The target is a Regulator of ribonuclease activity B domain-containing protein, possibly a single domain of it: MDLEDTRNLFANLRENTDWDINGPLLWGYFFVHSSAEPLQALADHLQAQGYSFVELFEQEPEEGGAPFHVLHVERVEIHDEASLDRRNQAFAALAAEKGVEDYDGMDVGPAPALQ

The starting design is a 63-residue minibinder: MRRIIITFVFRVKDLEEARRIMREFFALARELRRRGIRARVPYAYLFRRNGEYIYIINLYIYI

Predicted structure:
């Protein structure tokens, strides 16, 4: 995930949504590894940083591959292209530090209603 | 360097359905990479329209 990807995401949000993209949104982040244990350790670390745990799930490939695991965490955050690019670089580095194979995606949706 | 971006649009009834779809696309991209095809799902987004959720996923393939 590089700056070009980040720019494309924000261009898509501007074009396809009526959100206040300068306001709080629910940002989700996905990490991938061949086993659950490093992802659980990463999840504990991120929860201590204020991220919400969504799920840690196992996925089996359709034909003959080893299973892999995905960690999904999320947080309400305010981003622009520069701040999200910095977050992506930091999460790639964090994955490497924790022995996690990949930081491999994100999504974004509307912030939950406060009430 | 050439890049194909395939955009998938799903009408989903709730956030859980969007999460299931995202899981399937991670599996797809990872399987393609295992087979030597450079594929990524860099981002997706979920928005609400007319009481329904729309989930948009972009699959990047480099050839």
């Amino acid at each position: 995930m590089d700056l070009e990807d980040t720019r494309n995401l924000f261009a898509n949000l501007r074009e396809n949504t009526d959100w206040d993209i300068n306001g709080p949104l629910l940002w989700g982040y996905f990490f991938v590894h061949s086993s659950a244990e490093p992802l659980q350790a990463l999840a504990d670390h991120l929860q201590a940083q204020g991220y919400s745990f969504v799920e840690l799930f196992e996925q089996e490939p359709e034909e003959g591959g080893a299973p892999f695991h995905v960690l999904h965490v999320e947080r309400v955050e305010i981003h622009d292209e520069a701040s999200l690019d910095r977050r992506n670089q930091a999460f790639a580095a964090l994955a490497a530090e924790k022995g996690v194979e990949d930081y491999d995606g994100m999504d974004v949706g509307p912030a939950p209603a406060l009430q | 360097m050439r890049r194909i971006i395939i955009t998938f649009v799903f009408r989903v009834k709730d956030l859980e359905e969007a999460r299931r779809i995202m899981r399937e696309f991670f599996a797809l991209a990872r399987e393609l990479r295992r087979r030597g095809i450079r594929a990524r799902v860099p981002y997706a987004y979920l928005f609400r329209r007319n009481g329904e959720y729309i989930y948009i996923i972009n699959l990047y393939i480099y050839i």

The target's site combines a sheet face around Phe30, bordered by acidic residues, a strand edge at Met106 to Val108, and a helix carrying Asp5, Leu9 and Asn12. The binder lays its helix across the face and pairs its second strand with the edge.

All structures and binding effects here come from computation, not measurement. Each step alters the best binder so far, called the reference, and is compared with it.

Q: What does R23K/Y45F do to the starting design?

A: Predicted affinity is lower. On the binder's helix, Lys23 keeps the salt bridge to target Glu55. On its second strand, Phe45 lacks the hydroxyl that bonded to target Asn16 and also loses contact with target Thr17. Either substitution could be responsible.

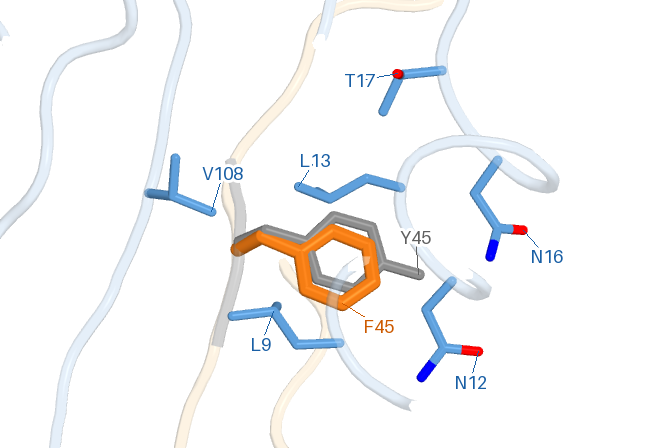
Y45F near target Asn12, Asn16 and Thr17, with the old side chain gray, the new one orange and target residues blue. Here and below, any dashes link polar atoms that lie close in one sampled model; the text follows the consensus of the predictions, so the two can differ.

Q: How does R23K/F26E fare?

A: It is a far poorer predicted binder, with no reliable placement on the target. Phe26, on the binder's helix, lies against target Phe30 and Asp104. Glutamate would put a charge beside an aromatic ring and another acid, a likely problem, although R23K may contribute.

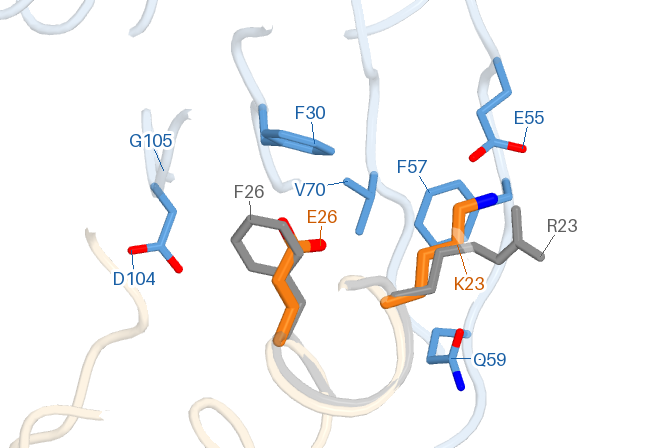
R23K/F26E laid onto the reference's pose, near target Phe30, Glu55 and Asp104.

Q: What about I61V, in the binder's third strand?

A: The modelled interface improves, and this becomes the reference. Neither side chain touches the target consistently. Elsewhere, target Asp104 trades its salt bridge with binder Arg33 for one with Arg40, but such shifts do not clearly explain the gain.

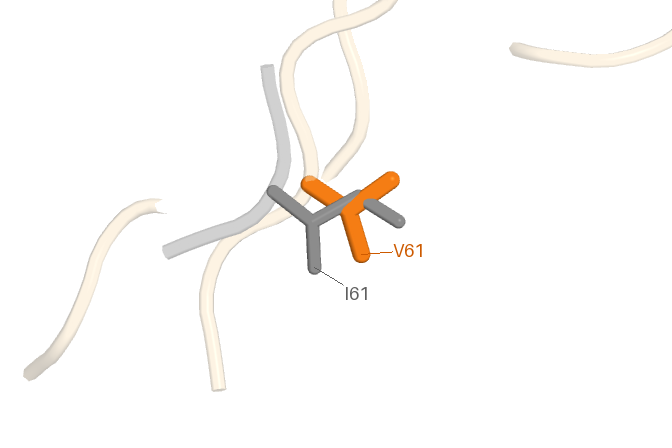
I61V, with no target residue close enough to draw.

Q: With Val61 in place, what follows from I6Y/I63T?

A: The pair is expected to hurt badly. These positions, in the first and third strands, make no lasting target contact before or after. Binder Tyr60 loses its hydrogen bond to target Asn8, and binder Tyr45 its packing against target Asn16, so altered packing within the binder may be disturbing the interface.

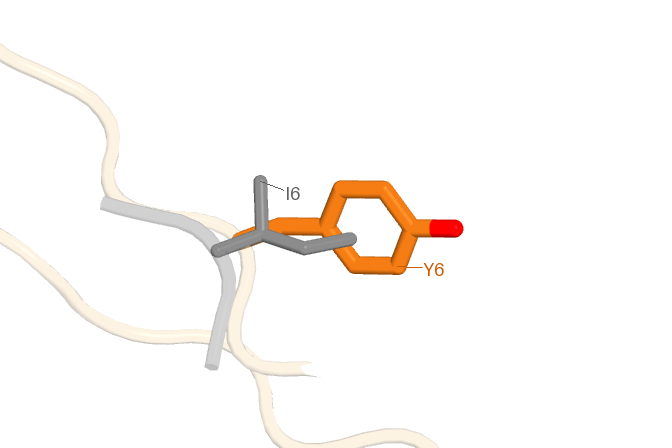
I6Y, with no target residue near enough to show.

Q: What happens with A44I/F47P, both in the second strand?

A: Predicted affinity is much lower, and the binding arrangement becomes uncertain. In the reference, Ala44 makes backbone hydrogen bonds to target Met106 and Val108, while Phe47 rests against target Thr17 and Trp19. Isoleucine may crowd the paired strands; proline removes the aromatic ring and generally suits strands poorly.

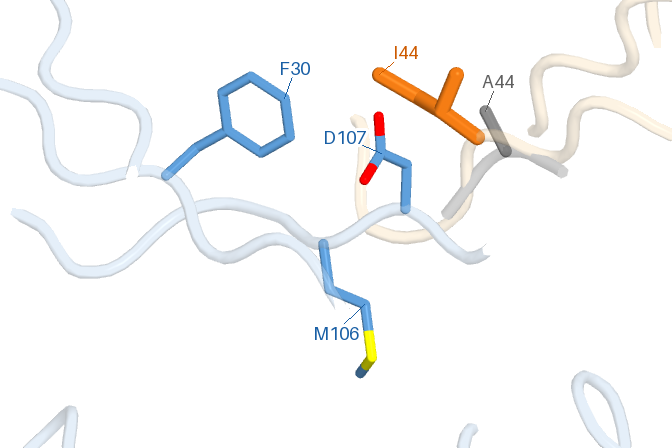
A44I beside target Phe30, Met106 and Asp107.

Q: How does M22Y/Y43K compare?

A: It is far inferior by the score, and no dependable complex emerges. The binder's helical Met22 ordinarily touches target Phe30, and its loop residue Tyr43 meets target Asn8, Leu9 and Asn12. A rigid ring might not fit at 22, or a charge might be unwelcome near Leu9; this step cannot separate them.

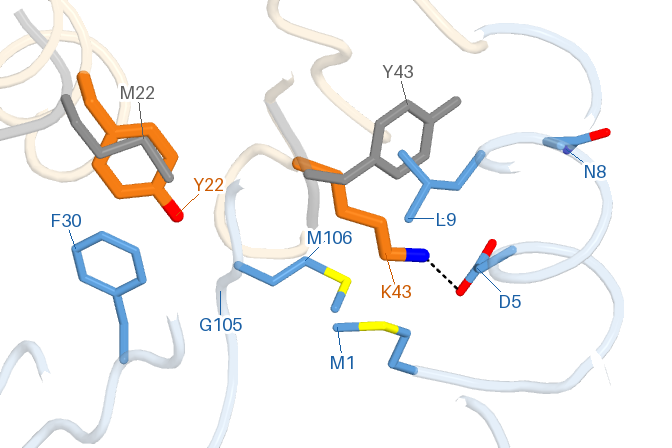
M22Y/Y43K with target Asn8, Leu9 and Phe30.

Q: What is the effect of R11P/F26I?

A: Predicted affinity is higher, and both substitutions join the reference. Ile26 retains the phenylalanine's contacts with target Phe30 and Val32 and adds Val70, suggesting that a branched hydrophobic side chain fits this patch well. Position 11, in the first strand, has no steady target contact either way, but proline could contribute through the fold.

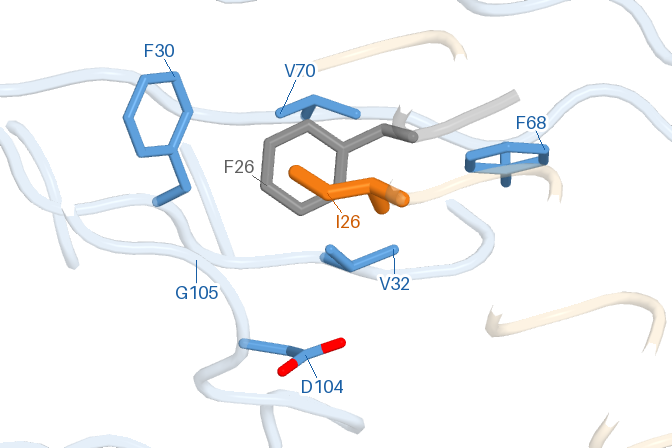
F26I among target Phe30, Val32 and Val70.

Q: Where does I26K/A44S lead?

A: The modelled interface deteriorates sharply. Lys26 forms a salt bridge with target Asp104 but gives up Val32 and Val70, and the new charge pair probably cannot repay the lost hydrophobic packing. Ser44 preserves the backbone hydrogen bonds, though its hydroxyl may carry a cost too.

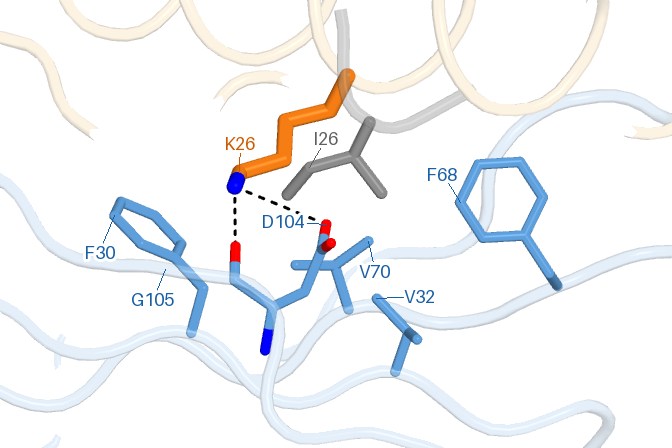
I26K with target Phe30, Val32, Val70 and Asp104.

Q: What comes of E16N/Y43V?

A: Predicted affinity is essentially unchanged, and the reference stays. Asn16 removes a negative charge on the binder's helix near target Glu55. Val43 keeps contact with target Leu9 but drops Met1, Asn8 and the hydrogen bond to Asn12. The effects may cancel, or both may be small.

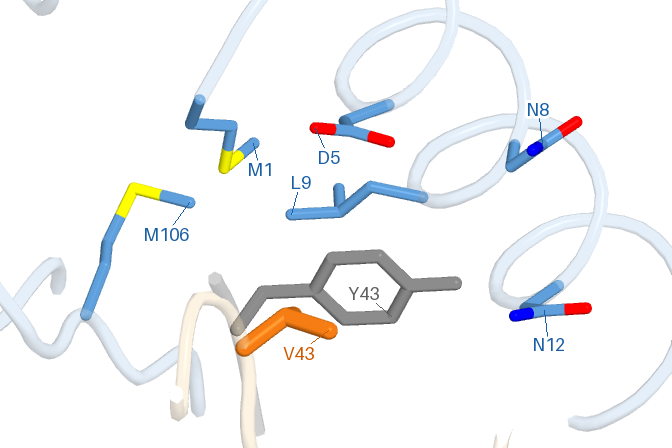
Y43V near target Met1, Asn8, Leu9 and Asn12.

Q: How does the helix pair R23Q/A29L perform?

A: It gives a poorer predicted binder. Gln23 still lies against target Phe57, but a hydrogen bond replaces the salt bridge to Glu55. Leu29 only grazes target Asp104, where alanine had no steady contact. Losing the charge at 23 may matter, even though binder Arg20 now pairs with Glu55.

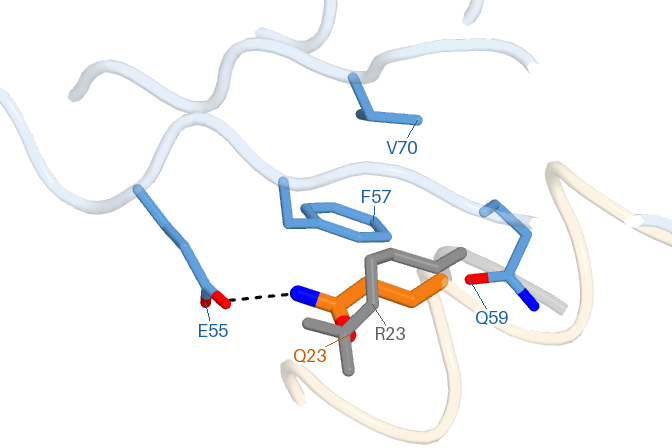
R23Q beside target Glu55 and Phe57.

Q: What does R40E/N58I bring?

A: This variant is superior by the score and becomes the reference. Loop residue 40 loses its salt bridge to target Asp5, and position 58, in the third strand, has no regular target contact before or after. The contacts do not explain the gain. Isoleucine favors strands and might stabilize the binder, but neither substitution is tested alone.

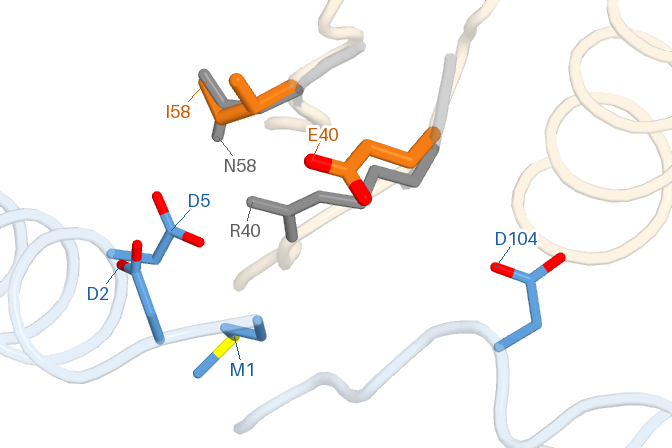
R40E/N58I with target Met1, Asp2, Asp5 and Asp104.

Q: What happens with A27D/F47Y?

A: Predicted affinity is lower. Tyr47 hydrogen-bonds to the backbone of target Asn16 but loses the phenylalanine's contact with Trp19. On the binder's helix, Asp27 keeps target Phe68 and adds Pro61 and a bond to the backbone of Glu62. Lost aromatic packing, or added negative charge beside an acidic stretch, could outweigh the new bonds.

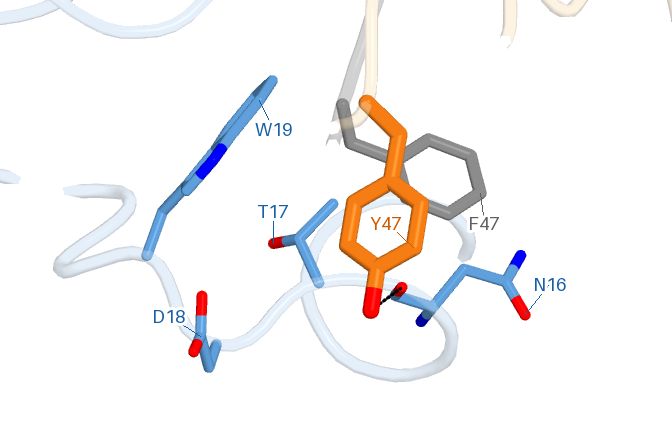
F47Y near target Asn16, Thr17 and Trp19.

Q: How does A44P/L46V turn out?

A: It ranks far lower by the score and cannot be placed with confidence. Both positions supply backbone hydrogen bonds to the target strand, Leu46 pairing with target Val108. Proline has no amide hydrogen to donate and probably disrupts the pairing; valine's share is unknown.

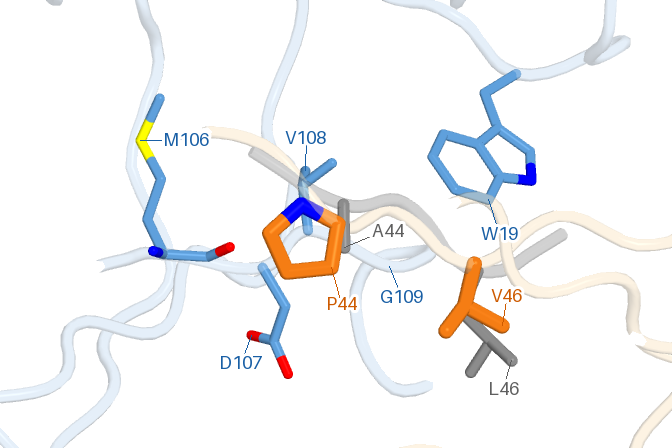
A44P/L46V alongside target Met106, Asp107 and Val108.

Q: What does R3D do on its own?

A: It is expected to hurt. Arg3, in the first strand, forms a salt bridge with target Asp5, whereas Asp3 finds no stable partner. That bridge also disappears in the favorable I61V step, so repulsion from target Glu4 and Asp5 may matter beyond the lost contact.

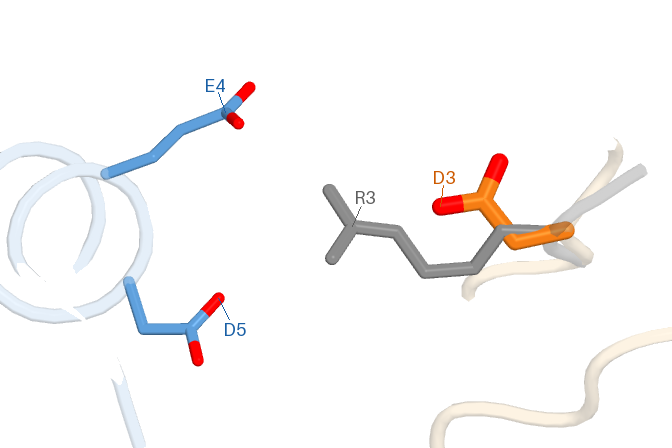
R3D near target Glu4 and Asp5.

Q: What is the result of R30L/L46E?

A: The modelled interface deteriorates greatly. On the binder's helix, Leu30 keeps the arginine's packing against target Val32 and Phe68 but loses its salt bridges to Glu101 and Asp102. Glu46 maintains backbone pairing and reaches target Gly109 and Pro110, yet its neighbors Tyr45 and Phe47 lose target Val108 and Trp19, respectively. Both substitutions plausibly contribute.

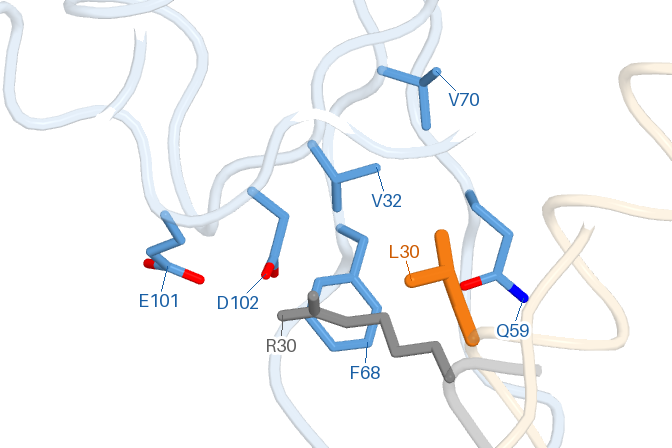
R30L among target Val32, Phe68, Glu101 and Asp102.

Q: How does A44L fare alone?

A: Predicted affinity is much lower, with no trustworthy bound arrangement. Leucine can make the same backbone bonds as alanine, so the likely cause is too much bulk near target Phe30 and Met106. Tight space would also fit the isoleucine, serine and proline results.

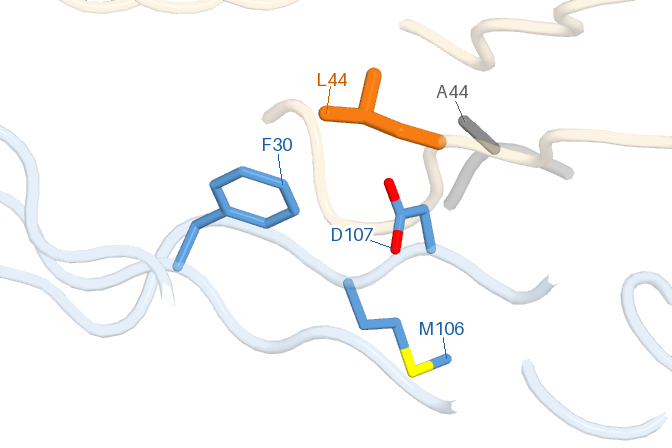
A44L beside target Phe30, Met106 and Asp107.

The best design overall carries R11P/F26I/R40E/N58I/I61V and is a far better predicted binder than the start, with a confidently modelled interface: MRRIIITFVFPVKDLEEARRIMREFIALARELRRRGIRAEVPYAYLFRRNGEYIYIIILYVYI

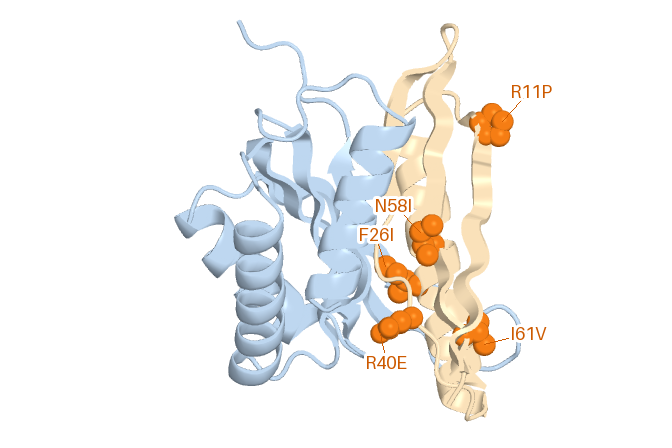
The whole final complex, with the target pale blue, the binder pale orange and side chains that differ from the start as orange spheres.

For this target, the predictions favor a binder strand paired with target Met106 and Val108 through positions 44 and 46, with a small alanine at 44. Around it, the best design keeps Tyr45 against the target helix, Leu46, and Phe47 against target Trp19; position 43 appears more tolerant.

On the binder's helix, they favor hydrophobic side chains, Met22 and Ile26, over the target's Phe30 patch. Arginines at 23 and 30, and at 3 in the first strand, meet the surrounding acids, although the salt bridge at 40 appears dispensable. Residues without target contact count too, as Val61 shows.

The predictions argue most directly against bulk at 44 and an acid at 3. With less certainty, because the substitutions come in pairs, they also discourage either charge at 26, proline in the pairing strand, and loss of arginine at 23 or 30.